# Design review: a minibinder against L-threonylcarbamoyladenylate synthase

The target is L-threonylcarbamoyladenylate synthase from Actinomycetes.

Target sequence: MAATIYDCSDPASLLDGVRAARTAIAAGQCIVMPTDTVYGIAADAFSHSAVAGLLAAKGRDRGFPPPVLVADRHMATALAESVPAAIEPLLDAHWPGPLTVILRAQPSLTWDLGDTGGTVAIRVPDHPIAIGLLRETGPLAVSSANLHGMPAPTEAAAAAEMLGDRVAAVLDAGAVGGSAAPGEQNGSTILDCSTEGVVRIVRQGVLPRETVAVALGELLAPE

Starting binder sequence: SEREERIRLIQTIVAHFKKYYAPEDPKYRNFLIAMARFALEHKYFDLANEILDFLEEGRRLSGKKYPAIAELRAIYLREAPNN

Modelled complex:
Amino acid sequence: MAATIYDCSDPASLLDGVRAARTAIAAGQCIVMPTDTVYGIAADAFSHSAVAGLLAAKGRDRGFPPPVLVADRHMATALAESVPAAIEPLLDAHWPGPLTVILRAQPSLTWDLGDTGGTVAIRVPDHPIAIGLLRETGPLAVSSANLHGMPAPTEAAAAAEMLGDRVAAVLDAGAVGGSAAPGEQNGSTILDCSTEGVVRIVRQGVLPRETVAVALGELLAPE
Amino acid sequence: SEREERIRLIQTIVAHFKKYYAPEDPKYRNFLIAMARFALEHKYFDLANEILDFLEEGRRLSGKKYPAIAELRAIYLREAPNN
Repeated sequence: MAATIYDCSDPASLLDGVRAARTAIAAGQCIVMPTDTVYGIAADAFSHSAVAGLLAAKGRDRGFPPPVLVADRHMATALAESVPAAIEPLLDAHWPGPLTVILRAQPSLTWDLGDTGGTVAIRVPDHPIAIGLLRETGPLAVSSANLHGMPAPTEAAAAAEMLGDRVAAVLDAGAVGGSAAPGEQNGSTILDCSTEGVVRIVRQGVLPRETVAVALGELLAPE
Repeated sequence: SEREERIRLIQTIVAHFKKYYAPEDPKYRNFLIAMARFALEHKYFDLANEILDFLEEGRRLSGKKYPAIAELRAIYLREAPNN
């Protein structure tokens, strides 16, 4: 059965959509949500079966653990064993925003995101609907809402065409990712901050390397 | 209740705008106007006032005229209790 698409430009539909998404997440199902970069497919980060369903929907295995999106910095801190002091200025400046950091996960957490090696990739997205949803659901495992080999979508209709029969709801907030030309969309920039004394860019996204280099100086590994 | 859930979600969304966006920023202005109209239609007057204050500050800072904002403020003034 194809997922209901909720037009979030209409406040009544937005409220119905967030309720439907919260219910679906609680039931271990996936949904499509907007972010400031691309549309994402989301599952309860603390449900092993929900995360496995997300990976299966995308045709991915445990070698591709999804990042975890959270509503604020306090939740992000709770998921990590520690946050290195050296990266705090980046988080202050770019959360919410297109910055994902890989940190050692809080060891007491009882979740299974895949083959993480004891790490978690965390982001606070800069999208008010995403923040509203995350406040209701808690942390979500979120990957781009595309099938393998297809571009990450910036329109809800494209996400629904690819994944609509694999999700319970689609939150349509219109175009995301600003005014980028077709085919030039980028996701978040991902930094591996899990090793003491060095930070590496493991994916170059919309946050420029130059911005990261200014903040981190010699801590940032060479290209 | 459903009313409390609706107000809480809208408040969370509006709080995000107030914290991270300048009032004159045009991104999402139409969305906030729609939210203010929705709040007025459902008689969430404190919420409507909060959204309208933010929209009106943006109008003042930009120097632009937005007739929809003035219209919604007039509705608020006619319908809100003790205003």

All structures and binding effects described here are computed predictions, and none is measured.

## Round 1: p.Thr12Trp

The mutation p.Thr12Trp makes little predicted difference to complex formation. On the binder's first helix, Thr12 rests against target Arg135; tryptophan keeps that contact and also reaches target Glu136. The extra reach brings no evident benefit, so the starting design remains the parent sequence.

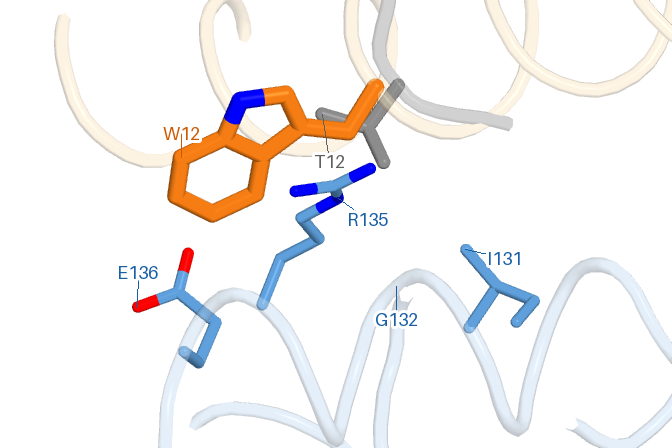
Binder p.Thr12Trp, with the old side chain in gray, the new one in orange, and target Ile131, Gly132, Arg135 and Glu136 in blue. Only one of the repeated predictions is pictured each time, with dashes for its possible hydrogen bonds; the text counts only contacts that most of the models share.

## Round 2: p.Leu9Trp

Swap in p.Leu9Trp and the predicted binding ends up far weaker. Leu9, on the first helix, lies against target Leu15, Val18 and Gly132. Tryptophan adds target Leu133 and a hydrogen bond to Glu136, but binder Ile10 leaves target Leu15, and binder His16 trades packing with target Pro96 and Ile131 for Asp126. The bulky ring probably unseats the helix, and it is dropped.

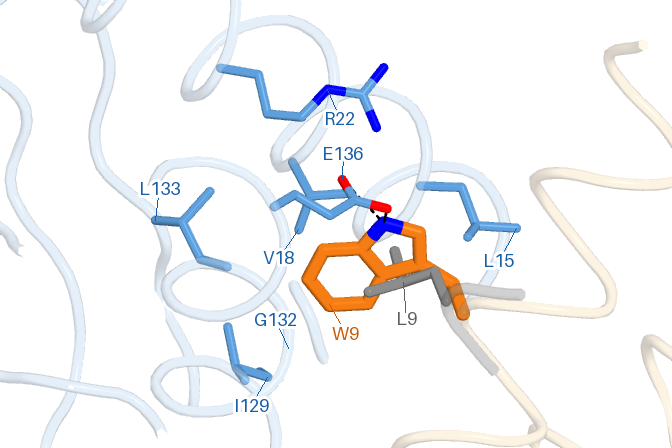
Binder p.Leu9Trp among target Leu15, Val18, Gly132, Leu133 and Glu136.

## Round 3: p.Thr12Glu

Variant p.Thr12Glu has lower predicted affinity than the parent sequence. Glutamate retains threonine's contact with target Arg135 and adds a salt bridge to it. That pairing may not repay the cost of stripping water from a carboxylate, so Thr12 stays.

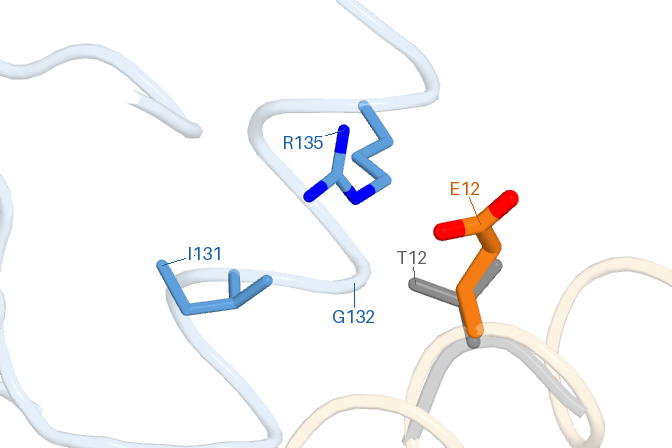
Binder p.Thr12Glu beside target Ile131, Gly132 and Arg135.

## Round 4: p.Leu9Ile

Following p.Leu9Ile, the target is expected to be bound far better than by the parent sequence. Isoleucine still meets target Leu15 and Val18 but exchanges Gly132 for Glu136. Binder Thr12 settles onto target Gly132, while binder Glu5 approaches the like-charged target Glu136. Branching next to the backbone may let the helix sit more snugly. The mutation is carried forward.

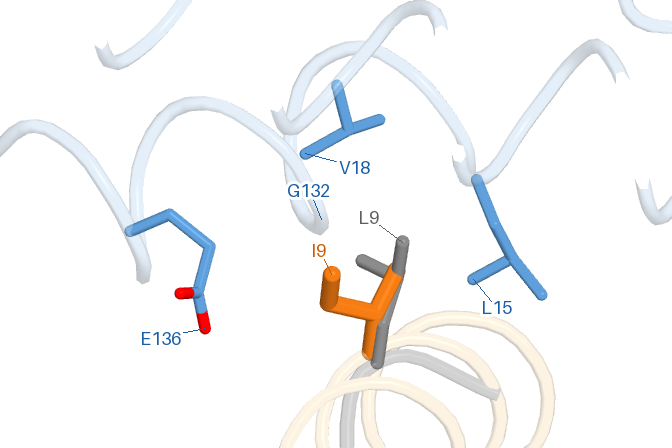
Binder p.Leu9Ile with target Leu15, Val18, Gly132 and Glu136.

## Round 5: p.His16Thr

For p.His16Thr, the computed consequence is a large loss in complex formation. His16, further along the first helix, touches target Pro96, Pro128 and Ile131 and hydrogen-bonds to Asp126. Threonine keeps only Ile131 and bonds to target Arg135 instead. Binder Ile13 also shifts from target Pro128 to Leu14, and binder Lys19 nears the positive Arg135. Threonine seems too short to replace the ring, and His16 stays.

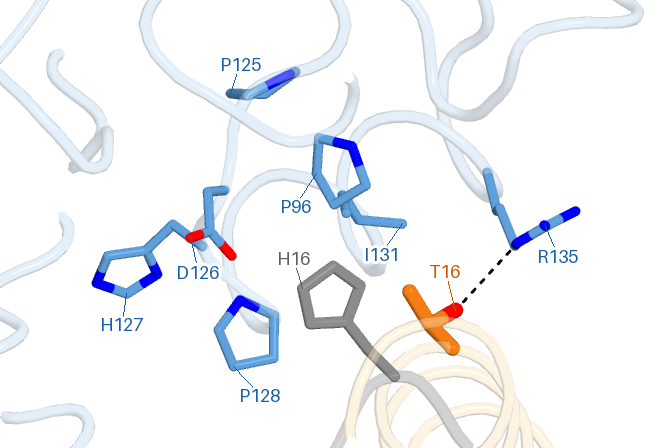
Binder p.His16Thr near target Pro96, Asp126, Pro128, Ile131 and Arg135.

## Round 6: p.Phe31Leu/p.Arg59Glu

Introduce p.Phe31Leu/p.Arg59Glu and the design is modelled as a stronger binder. On the second helix, residue 31 moves from target Leu14 to Ser9, and the binder's loop residue Tyr28 gains contact with target Pro128. Residue 59, on the third helix, has no lasting target contact in either form. Neither mutation can be credited alone, and both enter the parent sequence.

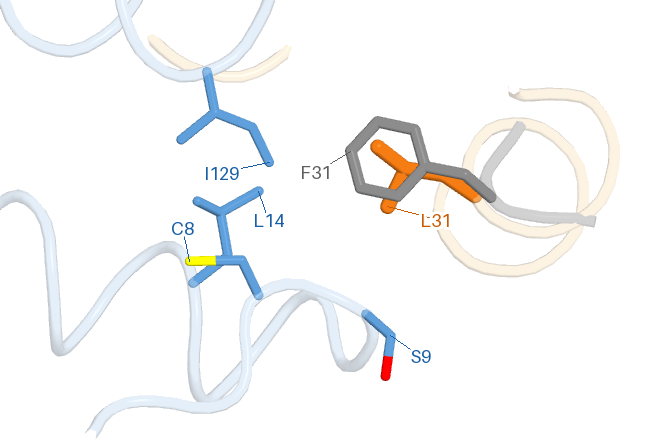
Binder p.Phe31Leu with target Cys8, Ser9, Leu14 and Ile129.

## Round 7: p.Ala34Trp

With p.Ala34Trp, computed affinity is lower than that of the parent sequence. Alanine and tryptophan both meet target Pro11 from the second helix, so the contacts do not explain the loss. Room for a large ring may be limited, and Ala34 is retained.

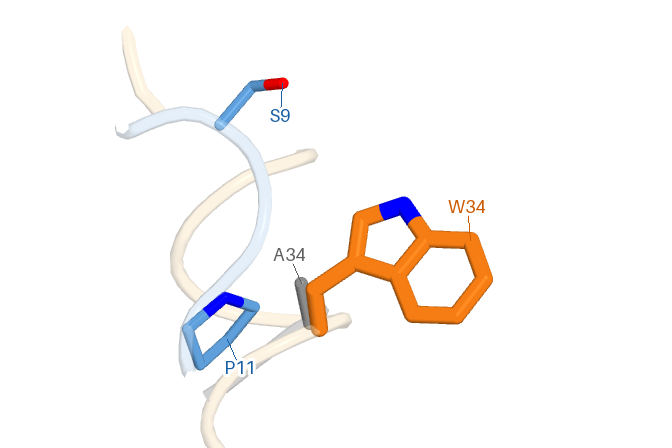
Binder p.Ala34Trp next to target Ser9 and Pro11.

## Round 8: p.Tyr28Ser

After p.Tyr28Ser, the target is predicted to be bound about as well as before. Serine gives up the loop's contact with target Pro128. The salt bridge from binder Glu2 to target Arg19 also goes, as does the hydrogen bond from binder Tyr21 to target Asp126. These interactions appear dispensable here, but the mutation is not adopted.

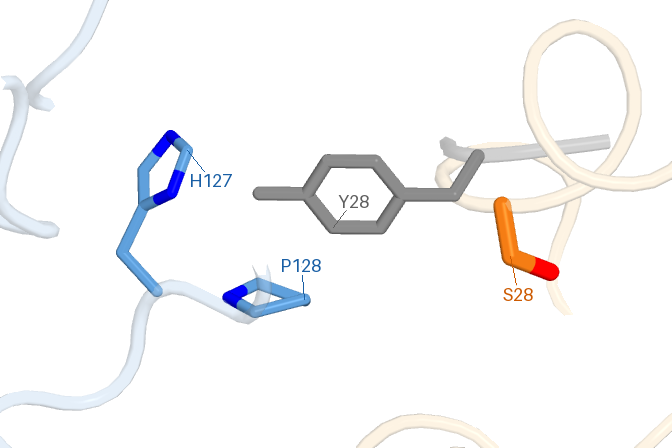
Binder p.Tyr28Ser with target His127 and Pro128.

## Round 9: p.Ile13Gln

The modelled effect of p.Ile13Gln on complex formation is a large loss. Ile13 faces target Pro128 from the first helix, and glutamine touches both that residue and target Ile129. However, binder Thr12 loses target Gly132, and binder Met35 loses target Pro11. A polar amide is probably a poor match for this nonpolar patch, so Ile13 stays.

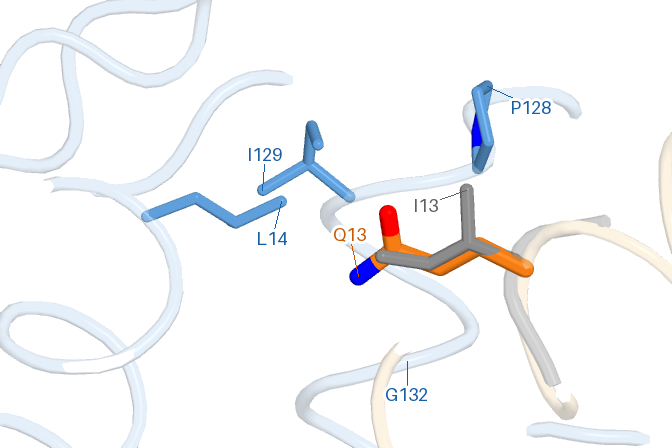
Binder p.Ile13Gln among target Leu14, Pro128, Ile129 and Gly132.

## Round 10: p.Phe17Ile

Swap in p.Phe17Ile and the result is a stronger predicted binder. This first-helix position keeps its contact with target Pro128, while binder Ile13 gains target Leu14 and binder Leu31 leaves target Ser9. The smaller hydrophobic side chain may let its neighbours fit more closely. The mutation joins the parent sequence.

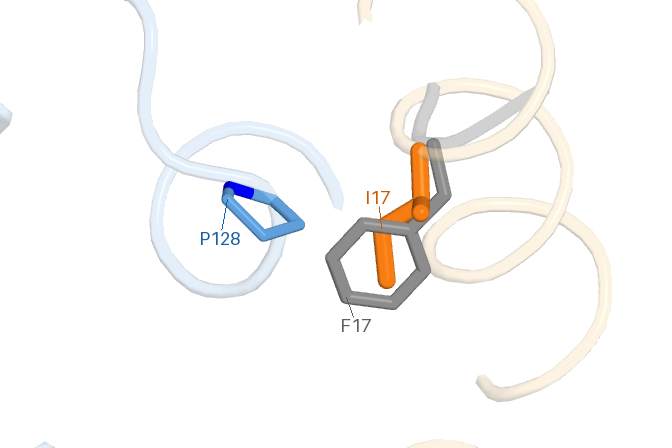
Binder p.Phe17Ile beside target Pro128.

## Round 11: p.Thr12Ala

Variant p.Thr12Ala is similar to the parent sequence in predicted affinity. Thr12 now lies across target Ile131, Gly132 and Arg135, whereas alanine only grazes the last two. Together with the tryptophan result, this suggests that size matters little here. The parent sequence is unchanged.

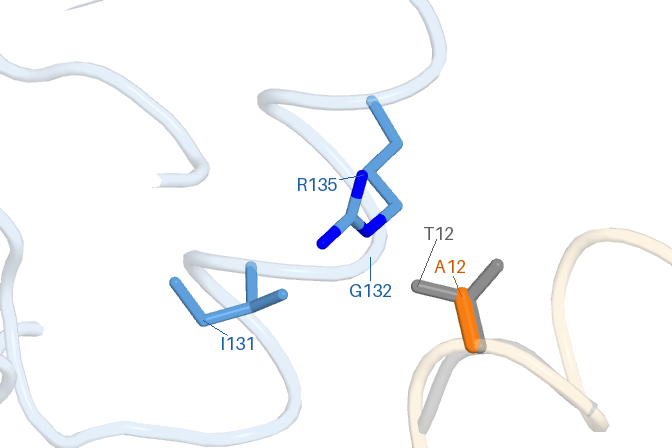
Binder p.Thr12Ala facing target Ile131, Gly132 and Arg135.

## Round 12: p.Ile9Val

Following p.Ile9Val, the target is expected to be held about as well as by the parent sequence. Valine preserves the contacts with target Leu15, Val18 and Glu136 despite being a carbon smaller. Both residues branch at the beta carbon, which supports shape as the reason isoleucine outranks leucine. Ile9 stays.

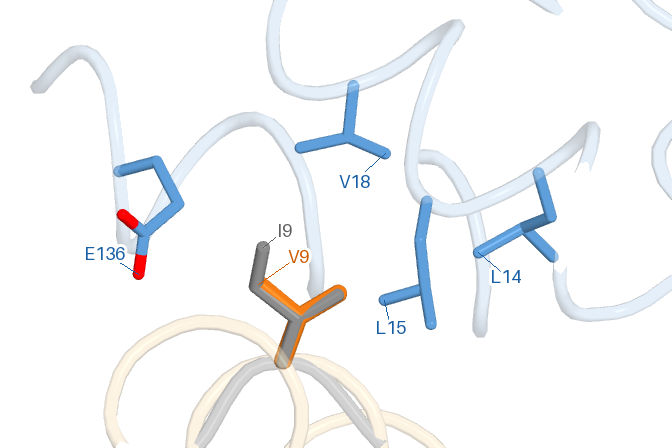
Binder p.Ile9Val with target Leu14, Leu15, Val18 and Glu136.

## Round 13: p.Met35Leu

The mutation p.Met35Leu has no clear consequence for computed complex formation. Either side chain rests on target Pro11 from the second helix, so methionine's sulfur and flexibility seem unnecessary. The parent sequence keeps Met35.

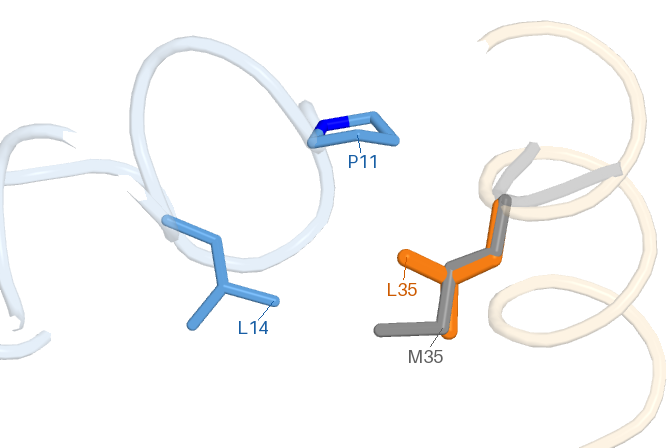
Binder p.Met35Leu near target Pro11 and Leu14.

## Round 14: p.Glu5Ser

Put in p.Glu5Ser and the design is predicted to bind much like the parent sequence. Glu5, early in the first helix, forms salt bridges with target Arg19 and Arg22 but sits near the negative Glu136. Serine makes no persistent contact. Lost attraction and relieved repulsion may offset each other, and Glu5 remains.

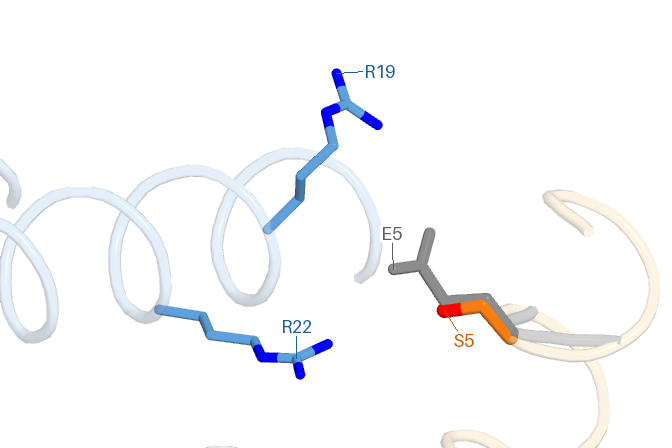
Binder p.Glu5Ser opposite target Arg19 and Arg22.

## Round 15: p.Tyr28Gly/p.Ala34Tyr

For p.Tyr28Gly/p.Ala34Tyr, modelled affinity is far lower than for the parent sequence. Residue 28 loses target Pro128, residue 34 still touches target Pro11, and binder Tyr21 detaches from target Asp126. Glycine may loosen the loop, and tyrosine may be too bulky, as tryptophan seems to be in round 7. Their contributions cannot be separated, and neither is kept.

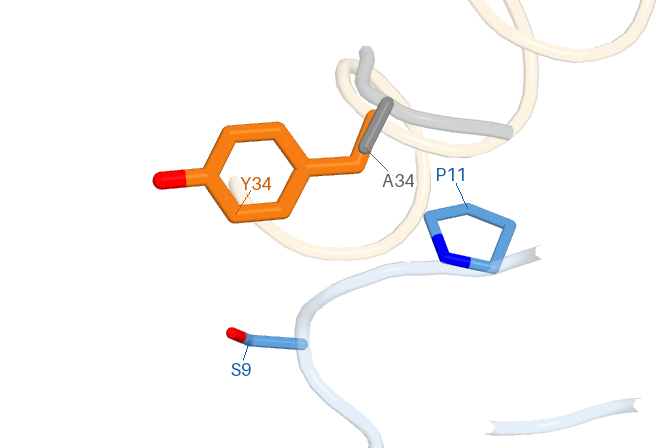
Binder p.Ala34Tyr beside target Ser9 and Pro11.

## Round 16: p.Tyr21Arg/p.Met35Ile

After p.Tyr21Arg/p.Met35Ile, predicted binding to the target is about as good as before. In the binder's loop, Tyr21 lies against target Asp126 and hydrogen-bonds to it, while arginine merely brushes it. Ile35 maintains methionine's contact with target Pro11. Both positions appear tolerant, though opposing effects could cancel. The parent sequence stands.

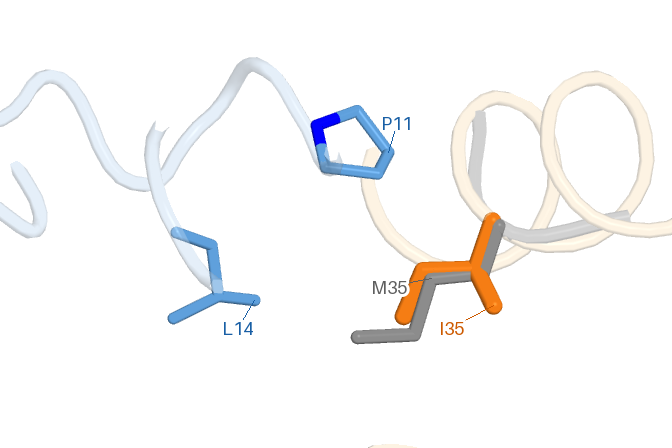
Binder p.Met35Ile with target Pro11 and Leu14.

## Round 17: p.Arg6Asn/p.Tyr28Phe

The pair p.Arg6Asn/p.Tyr28Phe leaves predicted complex formation about the same. On the first helix, asparagine keeps arginine's contact with target Leu15 and replaces a like-charge approach to target Arg19 with a hydrogen bond. Binder Glu5 also leans on that Arg19, and Phe28 meets target Pro128 as tyrosine does. The seemingly better charge arrangement yields no net gain, and neither mutation is adopted.

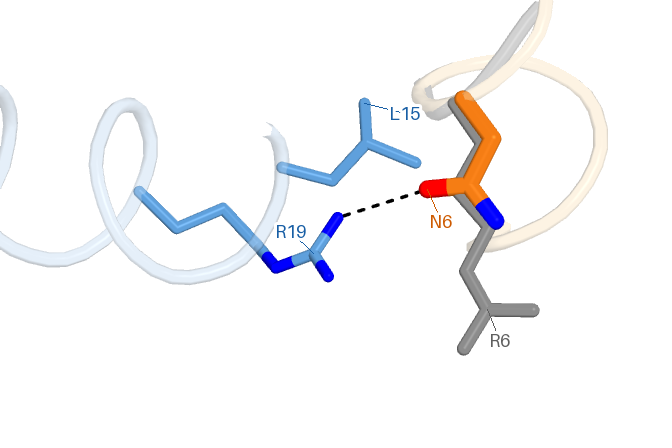
Binder p.Arg6Asn near target Leu15 and Arg19.

## The resulting design and what the target favors

The best design carries p.Leu9Ile/p.Phe17Ile/p.Phe31Leu/p.Arg59Glu. It is predicted to bind far better than the starting design, with a confidently modelled interface.

Final binder sequence: SEREERIRIIQTIVAHIKKYYAPEDPKYRNLLIAMARFALEHKYFDLANEILDFLEEGERLSGKKYPAIAELRAIYLREAPNN

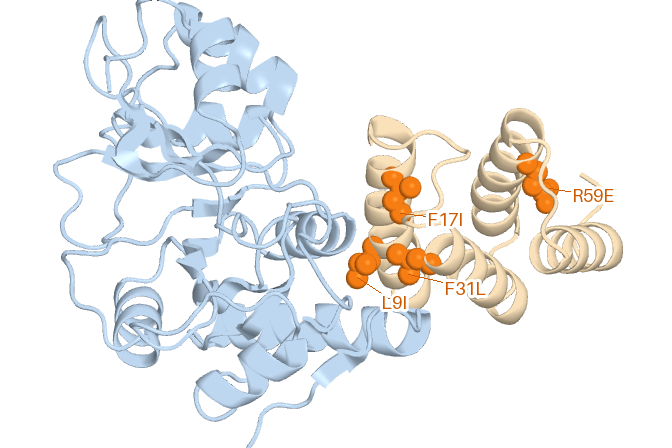
The whole final complex, with the target in pale blue, the binder in pale orange and the side chains that differ from the start as orange spheres.

The predictions favor an interface carried by binder positions 9, 13, 16 and 17 on the first helix. Position 9 does best with a compact, beta-branched isoleucine or valine against target Leu15 and Val18. Around target Pro128, isoleucine is preferred to glutamine at position 13 and to phenylalanine at 17. At 16, histidine is favored, apparently because it combines ring packing with a hydrogen bond to target Asp126.

On the second helix, the predictions favor covering target Pro11 with a small residue at 34 and a hydrophobic one at 35. Binder Phe38 also touches this patch but is untested. Binder positions 5, 6, 12, 21 and 28 each accept some substitutions with little computed change.

The choices to avoid are tryptophan at 9, glutamate at 12, glutamine at 13, threonine at 16, large aromatics at 34 and possibly glycine at 28. Overall, the models favor closely fitting nonpolar side chains over added bulk or an extra salt bridge.